# Minibinder variants against an acyl-CoA thioesterase

The binder covered a surface of helices, exposed strand edges and adjoining loops on an acyl-CoA thioesterase from Alphaproteobacteria. All structures and binding outcomes here were computed, not measured.

Target sequence: MFQHCDPAGIVFYPRYVEMFNAVVERWFEQGLELSFAELVMERGKGVPTAHLEVAFKAPSRLGEVLDLSLVVTKLGASSVTCAIEARCGDEMRIGGTVTLVHIDGARMKSEPWPGDLRTKIENYLI

Starting minibinder, 66 residues: MRRNDFTARIDPSFVRAWEALLRTFGGRVDEDGRLSIDFAKAPSEELREEAFRMQMALQLEREAAQ

Computed backbone of the complex, before any changes:
């Protein structure tokens, strides 16, 4: 029931955006074996989010630790789309998608994934 | 269970804050509570680059925080 329009409704979701970014960061470091610091500082590249969607499935409680899962649903020449779910135990709390774009940091323009990184990303493609 | 997913346990108390980024570039929340943000379709190329640069700055901070 939407009896009250809450102009701060966007404020309730910043934490979920931050959690999606956190699992992507861990995915790069632990799953792809390429930390964000290494990507940016050593390769001069970045993987900013071009688009995201977050769907609220159930109320979150203060201080809950969530189990996040990530799969790749689409892999382009310079981009990757991930589906992410966050659960507390068996209960799904949030779901959504993130599209990252591989860019050159000096030009701020997209560039194809290097072959080594593309191969590792493909391991998560469904 | 197949190994097509990556999983991690995330404590919301330790995630990096995106408040400035989200305040600047906003998002849309529909009637079903779905948040959608399209950083690539900013009103100008300069705003899109600013959003990407802010995100890259956050990417560097993650190493120091972890």
């Amino acid at each position: 029931m939407f009896q009250h329009c809450d102009p701060a409704g966007i404020v309730f979701y910043p934490r979920y955006v931050e959690m999606f970014n956190a699992v992507v960061e861990r995915w790069f470091e632990q799953g792809l074996e390429l930390s964000f610091a290494e990507l940016v500082m050593e390769r001069g590249k970045g993987v900013p989010t071009a688009h995201l969607e977050v769907a609220f499935k159930a109320p979150s409680r203060l201080g809950e630790v969530l189990d996040l899962s990530l799969v790749v649903t689409k892999l382009g020449a310079s981009s990757v789309t991930c589906a992410i779910e966050a659960r507390c135990g068996d209960e799904m709390r949030i779901g959504g998608t993130v599209t990252l774009v591989h860019i050159d940091g000096a030009r701020m323009k997209s560039e194809p994934w290097p072959g080594d990184l593309r191969t590792k990303i493909e391991n998560y493609l469904i | 269970m197949r190994r097509n997913d990556f999983t991690a346990r995330i404590d919301p108390s330790f995630v990096r804050a995106w408040e400035a980024l989200l305040r600047t570039f906003g998002g849309r929340v529909d009637e079903d509570g779905r948040l959608s943000i399209d950083f690539a379709k900013a009103p100008s190329e300069e705003l899109r680059e600013e959003a990407f640069r802010m995100q890259m700055a956050l990417q560097l901070e993650r190493e120091a925080a972890q």

Each trial made one or two swaps in the binder and was compared with the baseline, the best design up to that point.

## Asn4→Lys and Trp18→Phe

Binder Asn4, in the first helix, hydrogen-bonded to the backbone of target Leu125 and touched Ile126. Binder Trp18, in the second helix, lay against target Val17, Glu18 and Asn21. In a word, the prediction for the pair was worse. The variant could not be placed reliably. The smaller ring may have covered the target helix less well, but neither swap was tested alone.

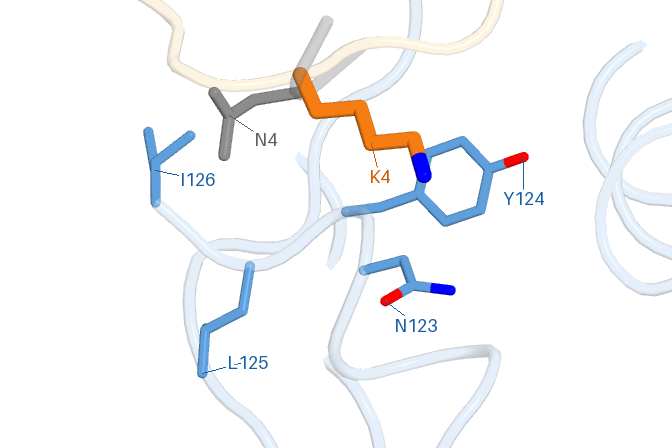
Asn4→Lys near target Asn123 to Ile126, with the old side chain gray, the new one orange and target residues blue. Only one of the repeated predictions is pictured each time, with dashes for its possible hydrogen bonds; the text follows the consensus of the predictions, so the two can differ.

## Glu63→Arg

Glu63, in the binder's third helix, rested on target Ala37. With arginine engineered in, the target was predicted to find an essentially unchanged partner. Arg63 made no lasting contact, suggesting that the position contributed little in this pose.

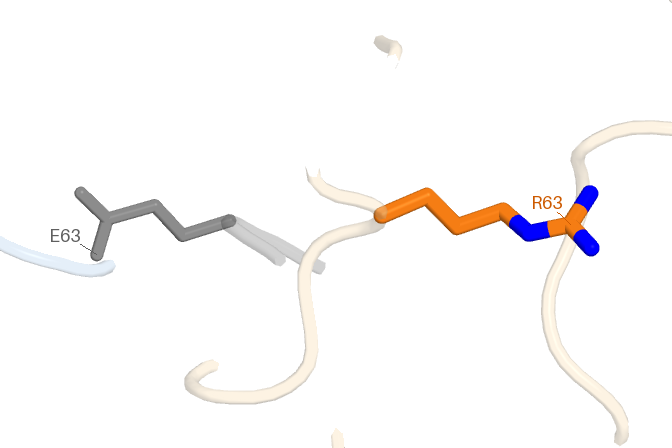
Glu63→Arg, with the old binder overlaid on the new pose and no target residue close enough to draw.

## Phe52→Ser

Binder Phe52, in the third helix, sat against target Pro48, Ala50 and Val101. Introducing serine compromised the predicted affinity. No dependable pose emerged, probably because a small polar side chain could not cover this nonpolar patch as the ring had.

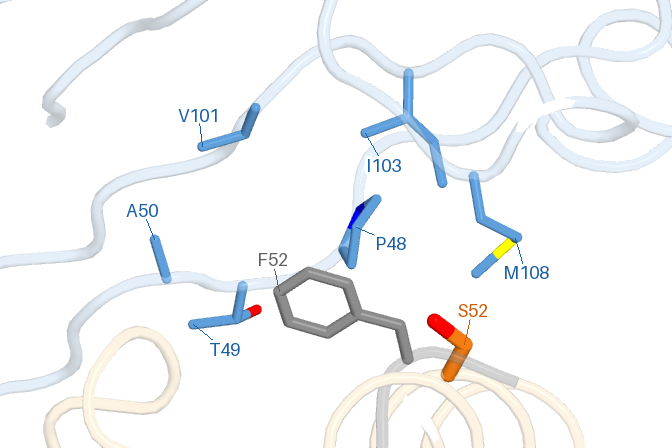
Phe52→Ser with target Pro48, Ala50, Val101 and Ile103.

## Asn4→Asp

This swap put a negative charge on binder position 4, where asparagine had met target Leu125 and Ile126. The computed effect was, in a word, neutral. Asp4 touched target Asn123 instead, so the original hydrogen bond appeared dispensable.

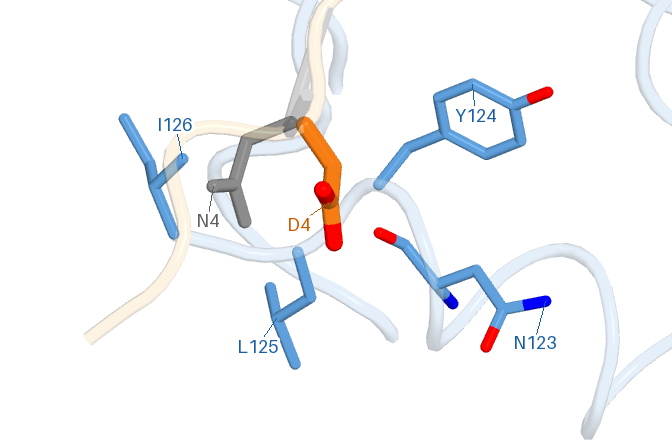
Asn4→Asp beside target Asn123, Tyr124, Leu125 and Ile126.

## Glu49→Phe

Glu49, in the binder's third helix, leaned on target Met108. Carrying phenylalanine, the binder was modelled as about the same partner as before. The ring also touched Met108, while binder Asn4 lost its contacts with the target's tail. Extra hydrophobic bulk apparently offered no net benefit beside this loop.

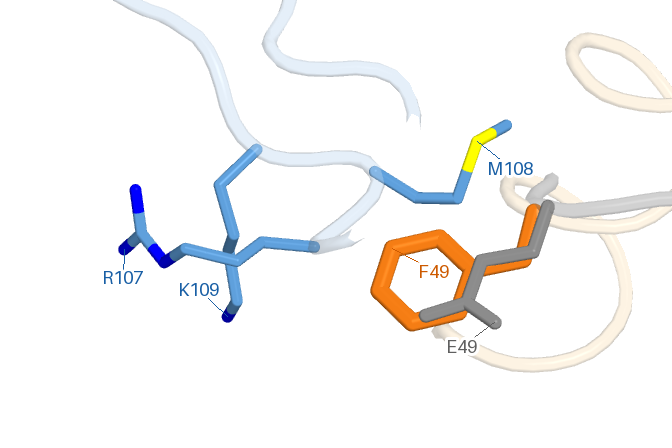
Glu49→Phe with target Arg107, Met108 and Lys109.

## Gln59→Val

Binder Gln59, also in the third helix, touched target Phe36 and hydrogen-bonded to the backbone of Val47. Valine in its place conserved the predicted affinity. It met target Phe36 and Ala37, and binder Met56 traded target Ile103 for Val40. New nonpolar contact may have offset the missing hydrogen bond.

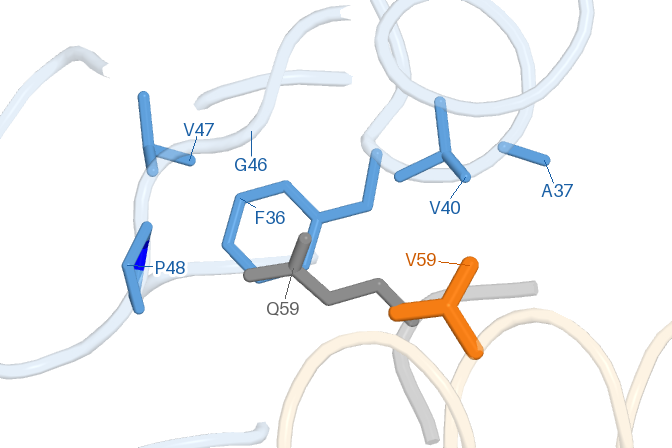
Gln59→Val among target Phe36, Ala37, Val40 and Val47.

## Gly33→Val

Gly33, in the binder's second strand, hydrogen-bonded through its backbone to target Tyr13. The one-word summary of the prediction was worse. The variant's placement was uncertain. Glycine allows tight approaches and backbone angles that branched valine resists, and either could have mattered.

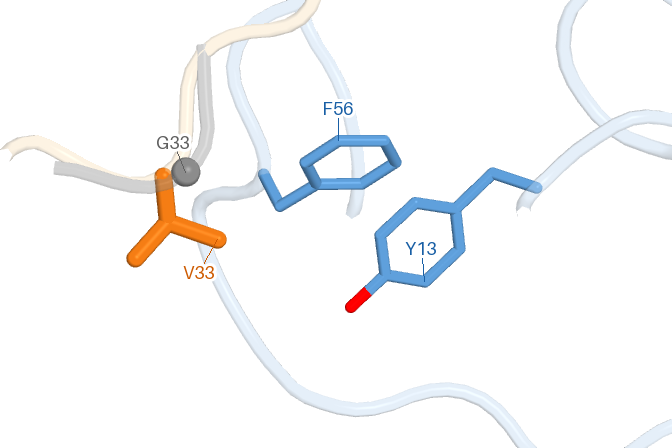
Gly33→Val near target Tyr13 and Phe56.

## Pro12→Phe and Leu35→Asn

Binder Pro12 began the second helix against target Arg15, Met19 and Glu64. Binder Leu35, in the second strand, met target Val54 through both backbone pairing and packing. With both swaps built in, the target was expected to find a far looser partner. No reliable complex was obtained. Crowding at the helix start or a polar group in the strand packing could have been responsible.

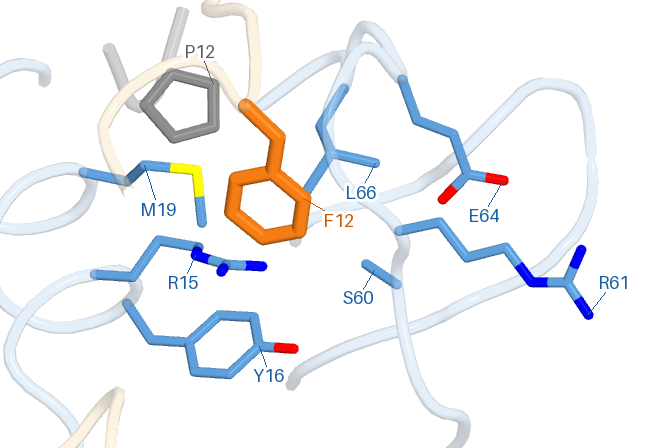
Pro12→Phe with target Arg15, Tyr16, Met19 and Glu64.

## Arg2→Asn

Arg2, in the binder's opening loop, had no consistent contact with the target. Introduced here, asparagine improved the predicted affinity. It made no regular contact either, and binder Arg9 lost its backbone hydrogen bond to target Arg26, so the contacts did not explain the gain. This variant replaced the starting design as the baseline.

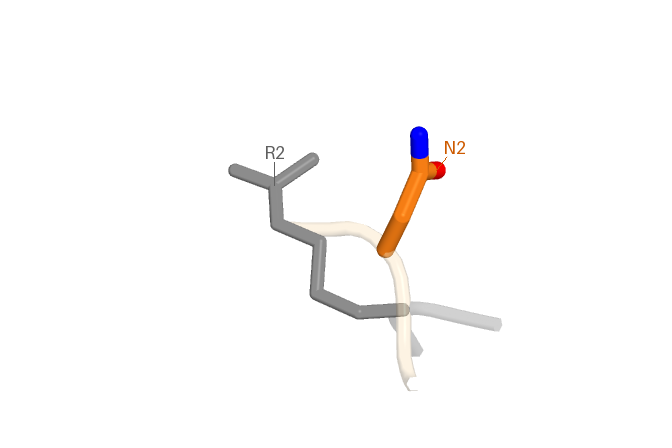
Arg2→Asn, with no target residue near enough to show.

## Phe39→Ser

Binder Phe39, in the loop after the second strand, lay on target Thr49 and Ala50 and paired with the Ala50 backbone. Put briefly, the computed result was far worse. The variant had no trustworthy pose. Serine can make the same backbone bond, so the ring probably mattered, through packing or by holding the loop in shape.

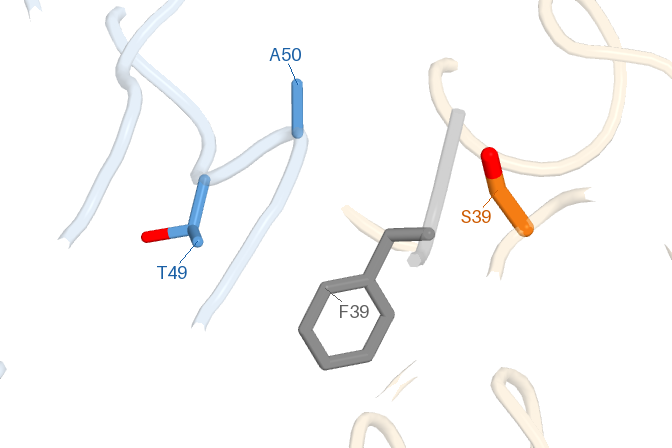
Phe39→Ser by target Thr49 and Ala50, with the variant overlaid on the earlier design's pose.

## Asp5→Arg and Ala57→Ile

Binder Asp5, in the first helix, only grazed target Ser69, Leu70, Val71 and Tyr124, while Ala57, in the binder's third helix, had no stable contact. Together the swaps made a looser predicted partner. Arg5 hydrogen-bonded to target Ser69 and touched Val71, Ile57 stayed unengaged, and binder Val15 lost target Ala22. The added contacts evidently did not guarantee a gain, and the cost could not be assigned to either swap.

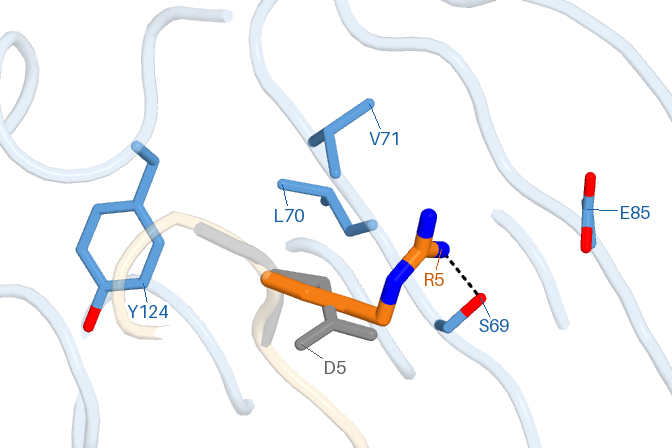
Asp5→Arg with target Ser69, Val71, Glu85 and Tyr124.

## Thr7→Leu

Thr7, in the binder's first helix, rested on target Ser69. Leucine gave a greatly improved predicted affinity. The pose shifted, leaving Leu7 just brushing target Arg15 and Tyr16. Binder Phe6 left target Trp27 and Gln30 for Ala22, while binder Phe14 and Val15 gained target Glu18 and Pro14, respectively. The benefit likely came from this reseating along the target helix more than from leucine's own contacts. The swap joined Arg2→Asn in the baseline.

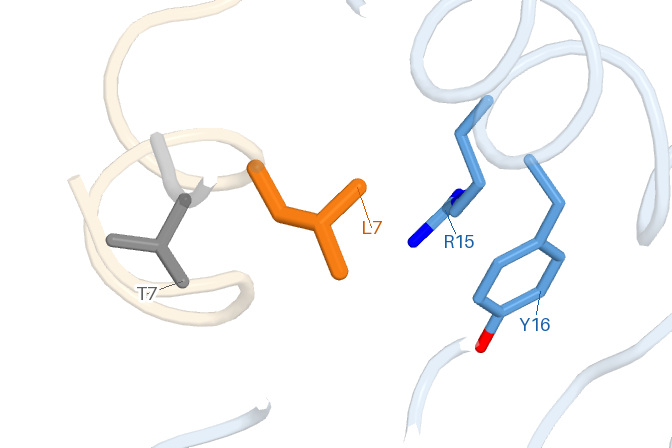
Thr7→Leu near target Arg15 and Tyr16, with the old binder overlaid on the new pose.

## Glu19→Ala

In the new pose, Glu19 of the binder's second helix lay against target Val11 and Pro14. The prediction for alanine was, in short, far worse. Ala19 only skimmed target Glu18, and the pose moved again: binder Phe6 returned to target Trp27 and Gln30, and binder Phe14 and Val15 lost their recent gains. The longer glutamate had probably helped support the shifted arrangement.

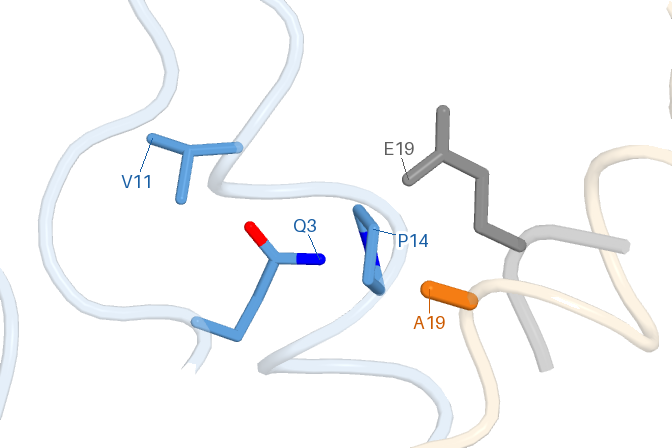
Glu19→Ala with target Gln3, Val11 and Pro14.

## Gln55→Ile

Binder Gln55, in the third helix, touched target Pro48 and Thr49 and hydrogen-bonded to the Thr49 backbone. With isoleucine installed, the target was expected to find a comparable partner. Ile55 kept the packing without the bond, and gains elsewhere included a salt bridge from binder Arg23 to target Asp6. Either packing sufficed or those gains compensated. The baseline kept glutamine.

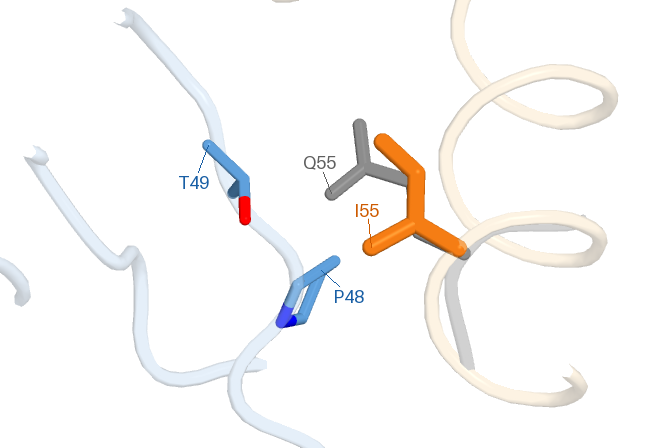
Gln55→Ile beside target Pro48 and Thr49.

## Glu63→Ala

Binder Glu63 now hydrogen-bonded to the backbones of target Phe36 and Ala37, although it also lay near the target's acidic Glu25 and Glu29. Introducing alanine compromised the computed affinity. Ala63 touched Phe36 and Ala37 without those bonds. The carboxylate had plausibly capped the start of that target helix. It had lacked these bonds in the earlier pose, which could explain why arginine was tolerated then.

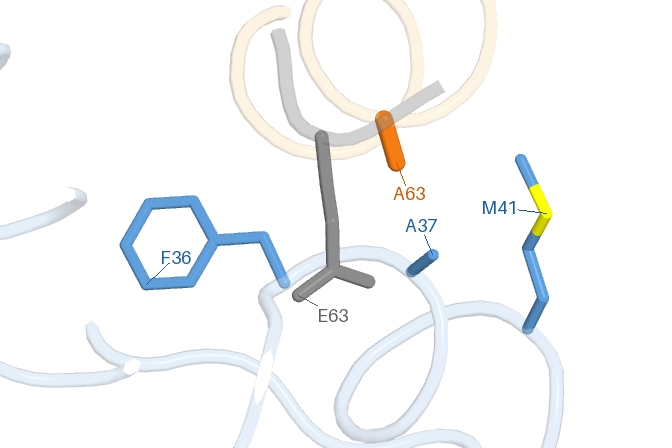
Glu63→Ala with target Phe36, Ala37 and Met41, the old binder overlaid on the new pose.

## Val15→Lys and Gln59→Tyr

Val15, in the binder's second helix, sat on target Pro14 and Arg15, and binder Gln59 still met target Phe36 and Val47. Summed up, the predicted effect was far worse. The binder could not be positioned with confidence. Lysine may have been repelled by target Arg15, or tyrosine may have been too large where the smaller valine had fitted; the trial did not separate the two.

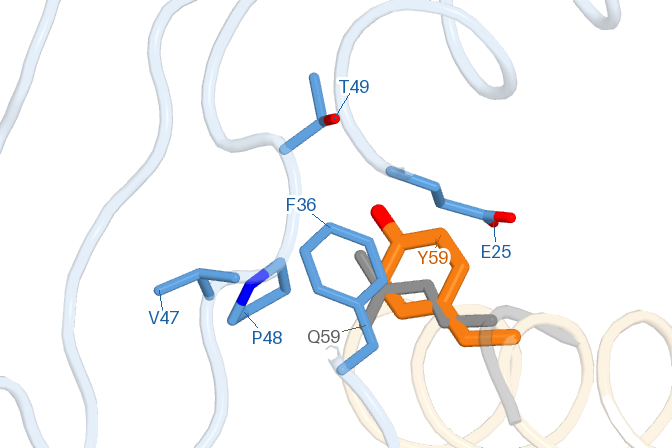
Gln59→Tyr among target Glu25, Phe36, Val47 and Thr49.

## Arg3→Ala and Phe6→Ile

In the binder's first helix, Arg3 touched target Leu66 and Phe6 touched target Ala22. With both swaps engineered in, the target was predicted to find a tighter partner. Ala3 paired with the backbone of target Leu66 and touched Leu66 and Leu68, while Ile6 met target Met19 and Ala22. Binder Met1 gained target Val23 and Arg26 and a backbone bond to Leu68. Smaller side chains may have let the binder's N-terminus settle against the strand edge, though neither swap could be credited alone. Both were kept.

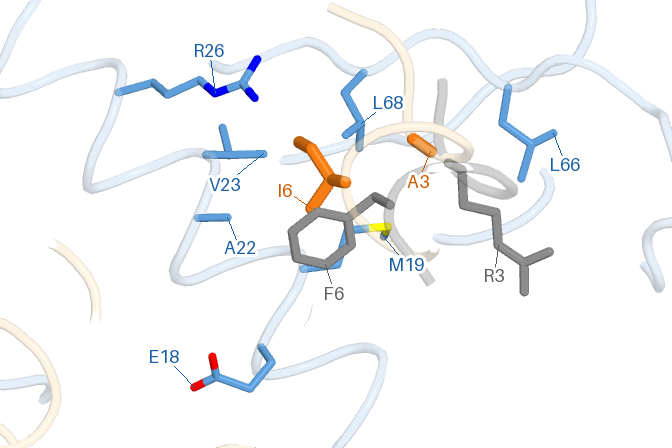
Arg3→Ala and Phe6→Ile with target Met19, Ala22, Leu66 and Leu68.

## The design with Arg2→Asn, Arg3→Ala, Phe6→Ile and Thr7→Leu

The best design carried these four swaps. It ranked far above the start in predicted binding, and its interface was modelled with confidence.

Its sequence: MNANDILARIDPSFVRAWEALLRTFGGRVDEDGRLSIDFAKAPSEELREEAFRMQMALQLEREAAQ

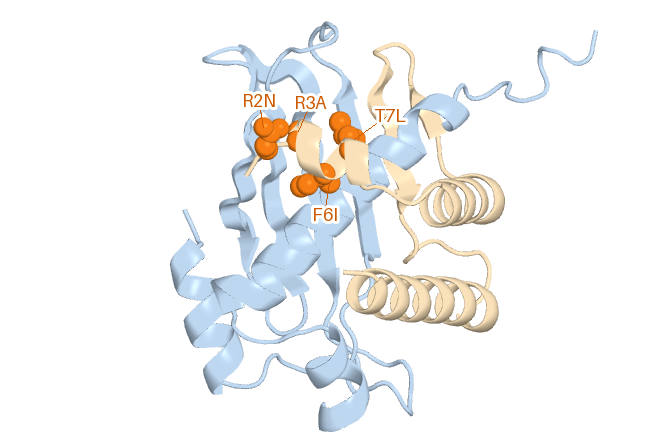
The whole final complex, with the target pale blue, the binder pale orange and side chains that differ from the start as orange spheres.

## What this target wanted from a binder

Near the binder's N-terminus, the predictions favored leucine at position 7, which ended up against target Arg15, Tyr16 and Met19, and the combination of a small Ala3 with an aliphatic Ile6. Asparagine was preferred to arginine at position 2 for no visible reason.

Elsewhere they favored keeping the binder's aromatic Phe39 and Phe52 on the patch around target Ala50, and Gly33 beside target Tyr13. In the shifted pose, glutamate beat alanine at binder positions 19 and 63, apparently for packing and backbone hydrogen bonding, respectively. Binder Val15, Trp18 and Leu35 also supplied nonpolar contact, but were changed only in paired swaps. Binder positions 4, 49, 55 and 59 each tolerated a substitution without gain.

The predictions argued against replacing the two central phenylalanines with small polar residues, putting a branched side chain at binder position 33, or trimming the glutamates that met the target in the preferred pose.